Side-chain requirements for a minibinder against a Streptomyces IS110 family transposase

The binder covered a largely nonpolar face formed by the β-strands of the target, an IS110 family transposase from Streptomyces, together with the charged residues and loops around its rim. The starting design was a three-helix minibinder of 64 residues. All structures were modelled, so every effect on binding described here is a prediction rather than a measurement.

Target sequence: MDVLHERCAGVDISKKDAKVCVRTPTAKRRGSFTTETTTWGSTTNQVLALRDHLLAAEVTLVVIEATSDYWKPFYYLLSEDLAVILVNARQV

Starting binder sequence: GNLEKMLDIQEELESVTRKKAKRLAKATGEDFRKVFKRLLKKIAKSLSGKTFEEIEKFIKELKQ

Here is the predicted structure of the unmutated complex.
């Protein structure tokens, strides 16, 4: 049973930063998750550091909600190594 | 704002994609991990630009 494939990340992007939530299955209890939220800047170095963080956590799919143009560095840089969904805010 | 909703969509999409990838890998003889990653990236690309409602509808149809 391959529970390691259930590592998930959601990214909520604002003008100032990106709030990244990683939900990880805990080894302590079956069916339980640990949720960690971190904050990352939008500079290239910060987005690449985020990429490395997500890869180290074995995240397979990233979901990004975008309300403006600030999603672009995250989407394009992360998509090189991860599956990324860019979700359109309803009032585009 | 919608971090919990994003995580729910991600978990559901990964789950249905894993089931589809398992069937495809069995049918073609390909490695499951290779099929899963390729299918997940393809689906993620096709869903980008859609609203939460549209993505939820896609997931519901994929479960059928």
């Amino acid at each position: 049973m391959d529970v390691l494939h259930e590592r998930c990340a959601g990214v909520d992007i604002s003008k100032k930063d990106a709030k990244v939530c990683v939900r990880t299955p805990t080894a302590k209890r079956r069916g339980s998750f640990t949720t960690e939220t971190t904050t990352w800047g939008s500079t290239t170095n910060q987005v690449l550091a985020l990429r490395d963080h997500l890869l180290a956590a074995e995240v397979t799919l990233v979901v990004i909600e975008a309300t403006s143009d600030y999603w672009k560095p995250f989407y394009y840089l992360l998509s090189e190594d991860l599956a990324v969904i860019l979700v359109n805010a309803r009032q585009v | 704002g919608n971090l919990e909703k994003m995580l729910d969509i991600q978990e559901e999409l990964e789950s249905v994609t894993r089931k589809k990838a398992k069937r495809l890998a069995k049918a073609t003889g390909e490695d499951f991990r290779k099929v899963f990653k390729r299918l997940l990236k393809k689906i993620a690309k096709s869903l980008s630009g859609k609203t939460f409602e549209e993505i939820e509808k896609f997931i519901k149809e994929l479960k059928q």

The binder's first helix lay across target C8, G10, C21, L61 and V63. Its second helix and the following loop ran along target A83 to N88, and its third helix touched E65 and V87. Each mutant was compared with the parent sequence, meaning the best design up to that point.

The binder mutations L3Y and S48W left predicted binding essentially unchanged. Y3 kept the leucine's contacts and hydrogen-bonded to the backbone of target K19. W48 reached target W71 and Y75 but gave up the serine's hydrogen bonds to the V84 and L86 backbone, so gains and losses may have cancelled.

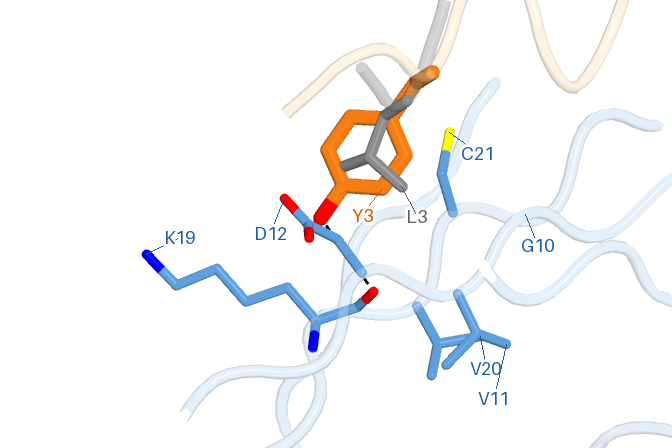
L3Y beside target G10, D12, K19 and C21, with the old side chain gray, the new one orange and target residues blue. Each close-up shows one of several predicted models, with close polar atoms joined by dashes; the text counts only contacts that most of the models share.

With N2E and L7M, predicted binding was again about the same. E2 replaced a hydrogen bond to target E65 with a nearby like charge, and M7 kept target R23 but left C8 and C21. These apparent losses did not explain the neutral outcome.

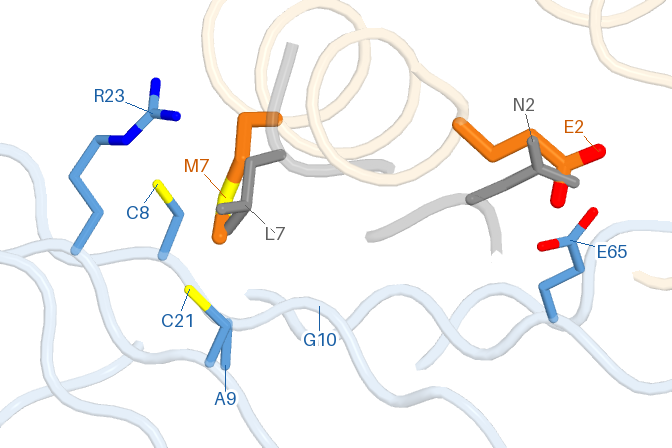
L7M and N2E with target C8, C21, R23 and E65.

D8N with E14Q was predicted to strengthen binding. Position 8, in the first helix, had only grazed target R23 and now made no lasting contact. Q14 still met target E6 and T60 and added packing against L61. Removing a negative charge beside E6 plausibly helped, although the mutations were not separated. Both entered the parent sequence.

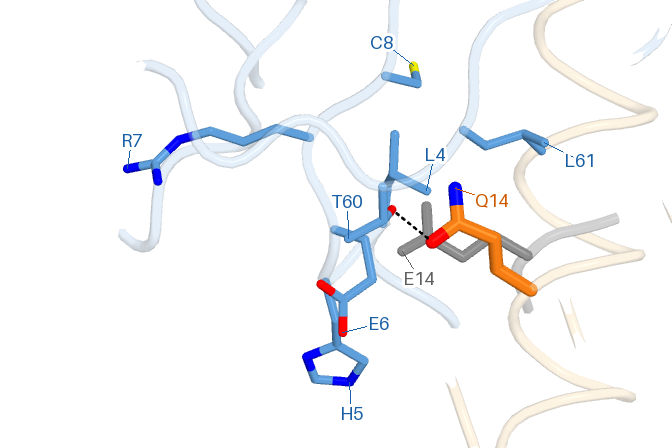
E14Q with target E6, R7, T60 and L61.

The loop mutations G49I and K50R were predicted to weaken binding greatly. Backbone hydrogen bonds to target L86 and N88 survived, and I49 added packing on L86, but binder Q14 lost target T60 and L61. The loop may need glycine's conformational freedom, which a branched side chain lacks.

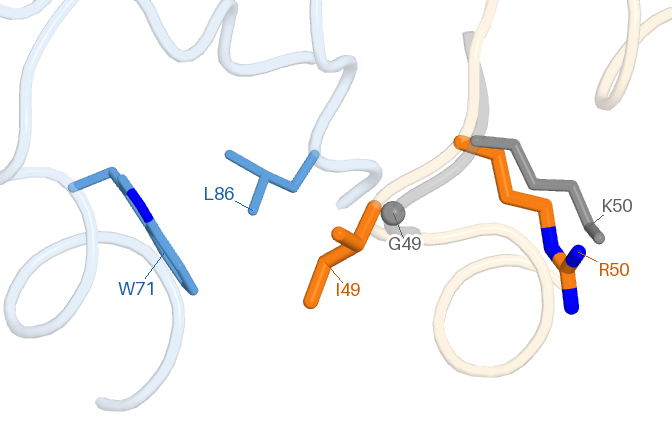
K50R and G49I with target W71 and L86.

K50Q and F52M made little difference to predicted binding. Q50 held target N88 through its backbone, a bond that needs no particular side chain, and M52 took over the phenylalanine's nonpolar contact with V87.

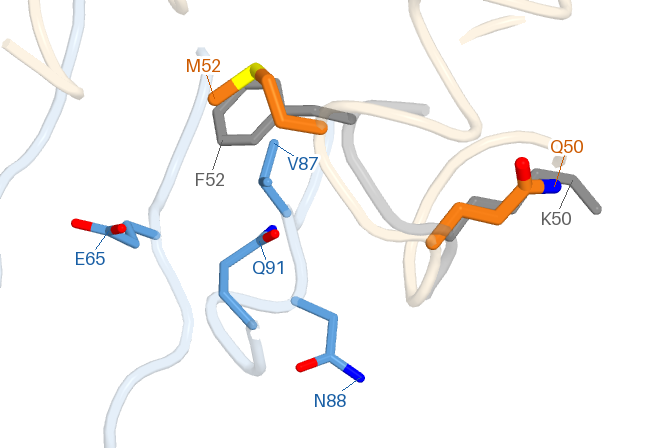
K50Q and F52M with target E65, V87 and N88.

With L3F, L40V and S48T, the modelled interface improved greatly. L3 had no stable contact in the parent's model, whereas F3 spread over target G10, D12, K19, V20 and C21, and neighbouring binder M6 gained G10, V11 and D12. Glycine leaves room on a strand that a flat ring can fill. V40 kept target T60 and L61 but released A83, while T48 preserved the serine's hydrogen bonds. The ring was the likeliest contributor, though it was not tested alone, and all three mutations were carried forward.

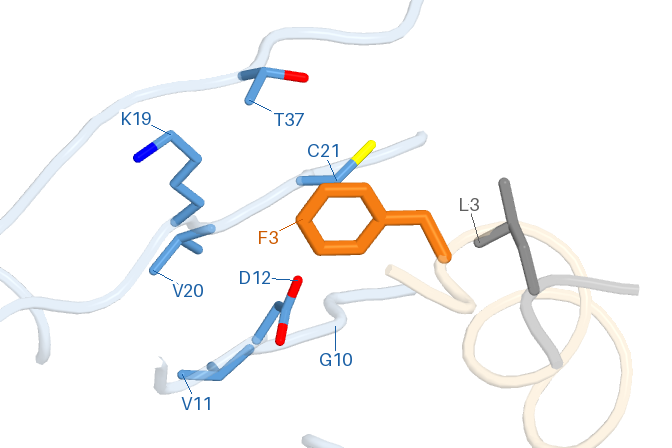
L3F with target G10, D12, K19, V20 and C21.

L13M, A44F and E53D were together predicted to impair binding severely. M13 lost the leucine's marginal contacts, F44 added target L61 and I85, and D53 formed a salt bridge with R90. However, binder E11 lost its salt bridge to target R23. A ring replacing the small alanine may have disturbed the seating of the helices.

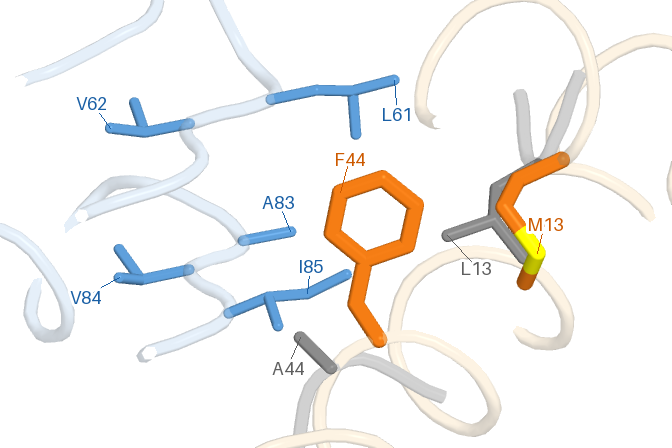
A44F and L13M with target L61, A83, V84 and I85.

F3N with A44W sharply reduced predicted binding, and the binder shifted on the target. The small, polar N3 held none of the phenylalanine's contacts. W44 left target A83 and V84 for the patch around C8, G10 and C21, previously covered by the first helix. Either lost packing or added bulk could have driven the move.

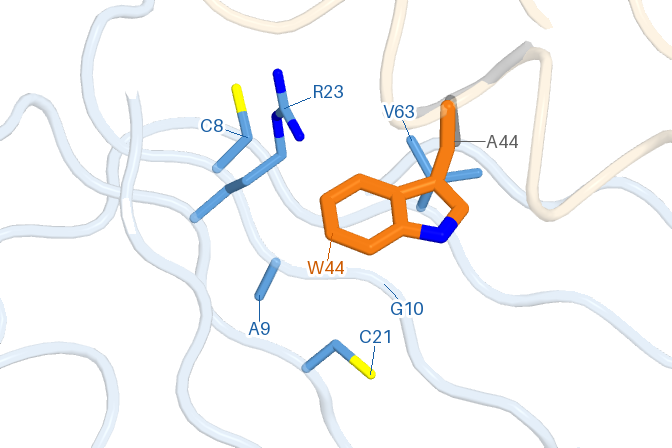
A44W with target C8, G10, C21 and R23, with the old binder laid onto the new pose.

The modelled interface deteriorated markedly with G1R, L7W and F52K. R1 lost the backbone hydrogen bond to target D12, and K52 traded packing on V87 for a salt bridge with E65. W7 added target C21, but binder F3 withdrew from K19 and V20, suggesting that the two rings competed for space.

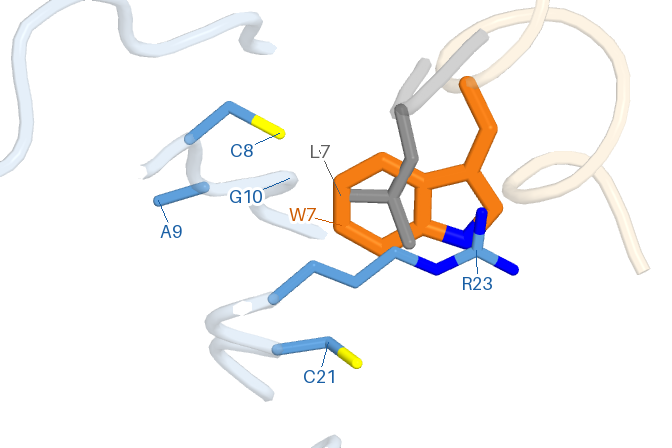
L7W with target C8, A9, C21 and R23.

After F36Y and K41R in the second helix, predicted binding was largely unchanged. Y36 added a hydrogen bond to target T60, and R41 bonded to the backbone of S79 and L82, which the lysine had only brushed. Such peripheral bonds compete with water and may yield little.

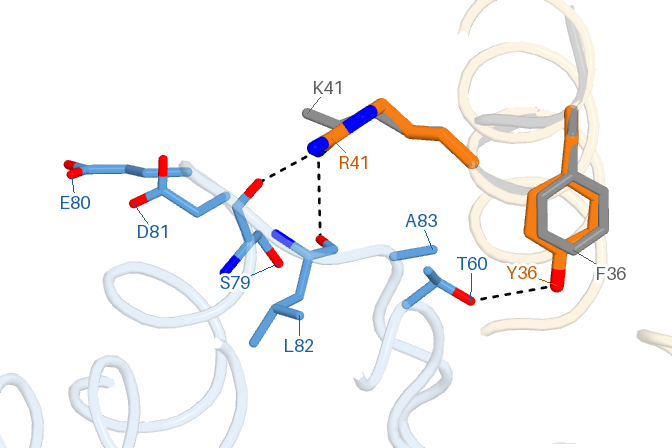
K41R and F36Y with target T60, S79 and L82.

M6Q, R18K and I55L were predicted to weaken binding. K18 preserved the salt bridge to target E6, and position 55 remained marginal. Q6 hydrogen-bonded to the backbone of target V11 but lost the methionine's packing on V11, D12 and E65, suggesting that this site suited a nonpolar side chain better.

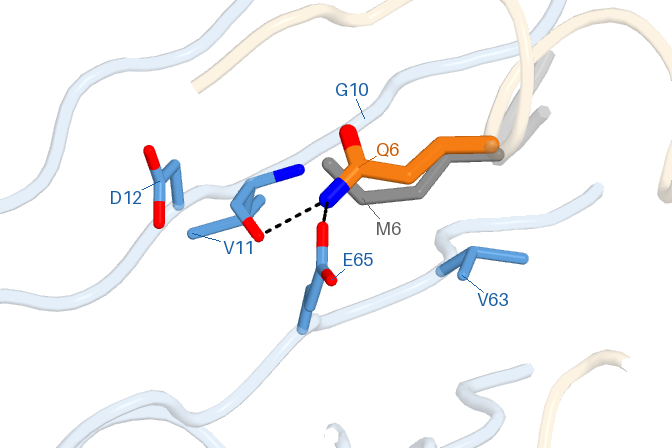
M6Q with target G10, V11, D12, V63 and E65.

Predicted binding was reduced by E11T with S15R. R15 gained a salt bridge to target E6. The shorter, neutral T11, however, made a hydrogen bond to target R23 in place of a salt bridge and lost the bonds to the H5 and E6 backbone. The new ion pair apparently did not compensate.

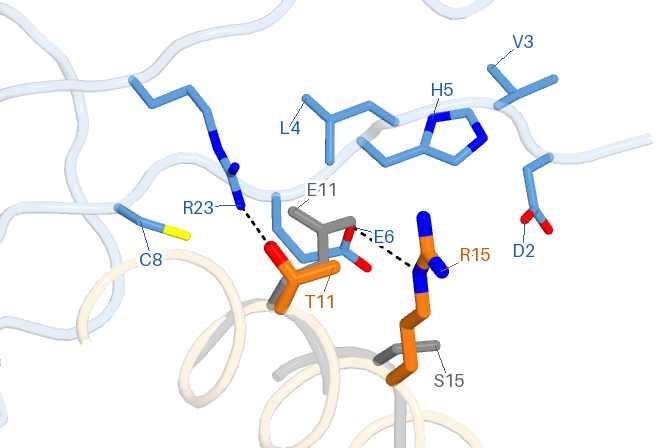
E11T and S15R with target H5, E6 and R23.

F3M with L13P was predicted to impair binding substantially. M3 touched the same target residues as the phenylalanine, while binder G1, Q10 and E11 each lost contacts. Proline lacks the amide hydrogen that a helix needs, so P13 may have distorted the first helix despite making no steady contact itself.

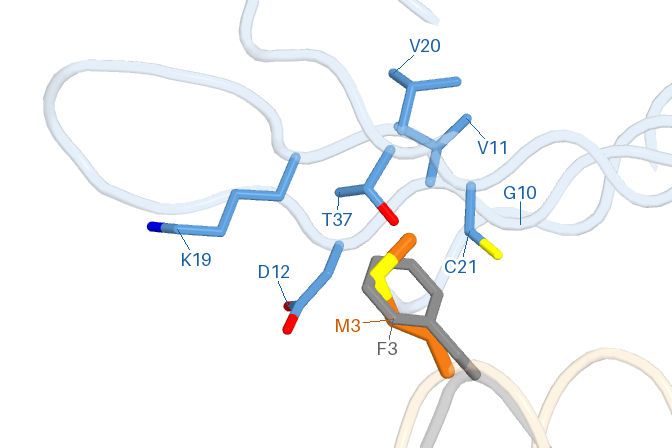
F3M with target G10, D12, K19, V20 and C21.

With F3L, K41Q and F52L, the modelled interface deteriorated. Q41 settled against target A83, and L52 kept V87 but lost E65. L3 exchanged target V20 for V11, and binder M6 lost G10, V11 and D12, reversing the gains that had accompanied F3.

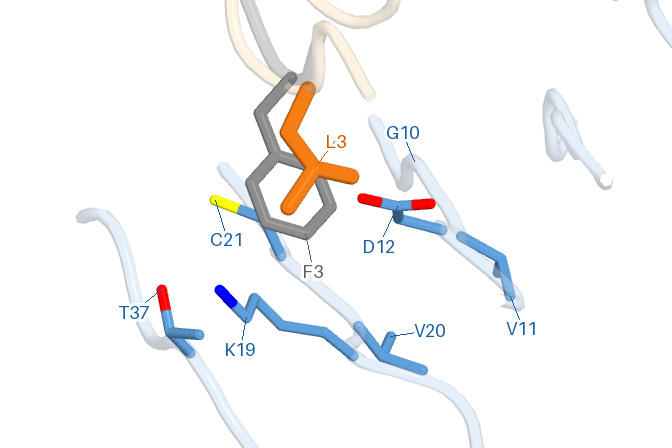
F3L with target G10, V11, D12, V20 and C21.

L7W with N8Y was predicted to weaken binding. Y8 found no stable partner. W7 added target G10 and C21, but binder F3 lost V20 and M6 lost V11 and D12, again consistent with tryptophan crowding its neighbours.

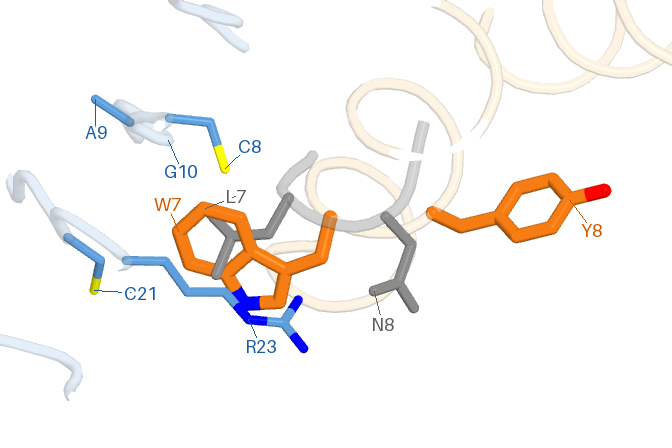
L7W and N8Y with target C8, G10, C21 and R23.

E11N and V40F produced a large drop in predicted binding. N11 touched only target L4, abandoning the R23 salt bridge and the backbone bonds. F40 kept target L61 but lost T60, and binder Q14 and F36 also lost contacts there, perhaps because the ring pushed them away.

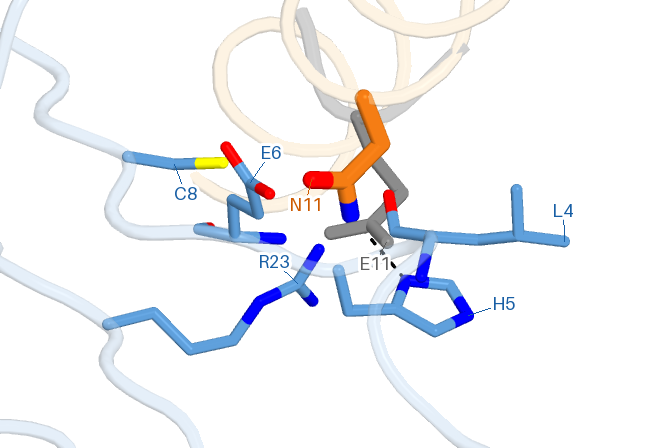
E11N with target L4, H5, E6 and R23.

Q14I with K22Y was predicted to impair binding. Position 22 made no steady contact before or after. I14 packed against target E6, T60 and L61, but its hydrocarbon side chain could not replace the glutamine's hydrogen bond to the R7 backbone, a possible source of the loss.

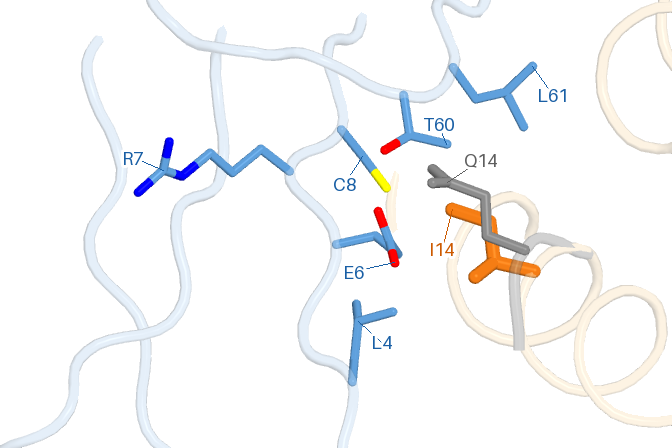
Q14I with target E6, R7, T60 and L61.

F3Y and L7F also reduced predicted binding. Y3 hydrogen-bonded to the backbone of target K19 but no longer packed on K19 or V20. F7 added target C21, while binder M6 lost D12. The extra bulk may have fitted poorly on this closely shared patch.

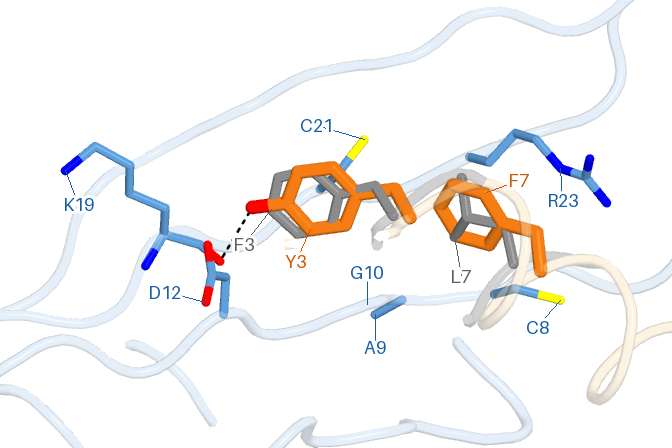
F3Y and L7F with target C8, G10, K19, C21 and R23.

The modelled interface deteriorated with K22H and F36M. H22, like the lysine, had no lasting target contact, and M36 lost the phenylalanine's packing on target T60. Binder I9, Q10 and Q14 also lost contacts, so the ring may have helped to position the helices.

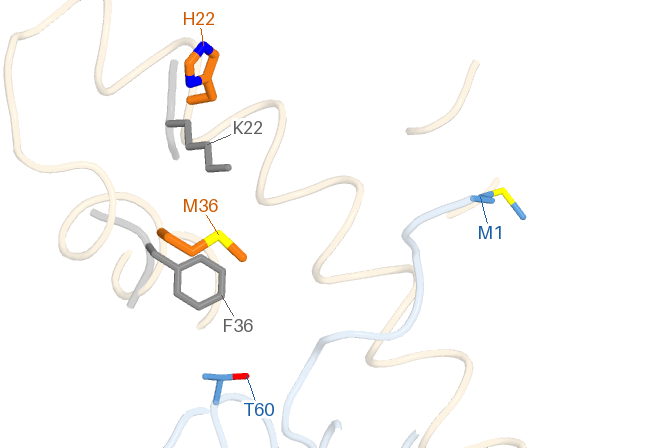
F36M and K22H with target M1 and T60.

The best design overall carried L3F, D8N, E14Q, L40V and S48T. Its interface was modelled with confidence, and it was predicted to bind far more strongly than the starting design.

Final binder sequence: GNFEKMLNIQEELQSVTRKKAKRLAKATGEDFRKVFKRLVKKIAKSLTGKTFEEIEKFIKELKQ

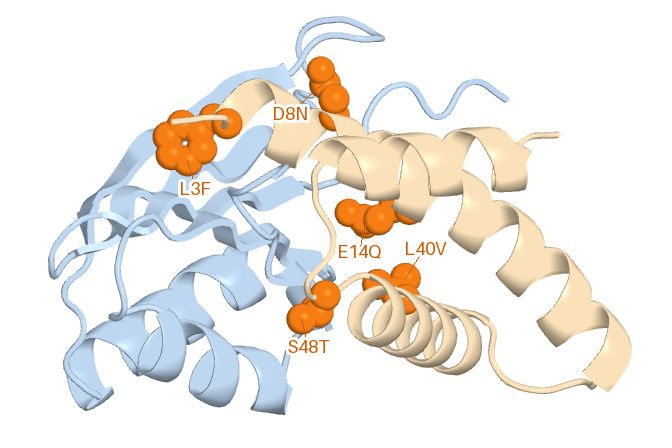
The final complex, with the target pale blue, the binder pale orange and side chains differing from the start as orange spheres.

Because mutations were always combined, the preferences at individual positions remain inferences. The predictions favored nonpolar coverage of the target strands around G10, C21 and V63, with phenylalanine at binder position 3, methionine at 6 and a modestly sized leucine at 7. At the polar rim, they favored glutamate at 11 against target R23, glutamine at 14 beside E6 and R7, and a positive charge at 18 facing E6. Towards target T60, L61 and A83, they favored an aromatic residue at 36 and small ones at 40 and 44. Along target V84 to N88, they favored a small hydroxyl-bearing residue at 48, glycine at 49, backbone pairing through 49 and 50, and a nonpolar residue at 52. The changes to avoid, on these predictions, were large rings at 7, 40 or 44, proline within the first helix, and new polar bonds made at the cost of established packing.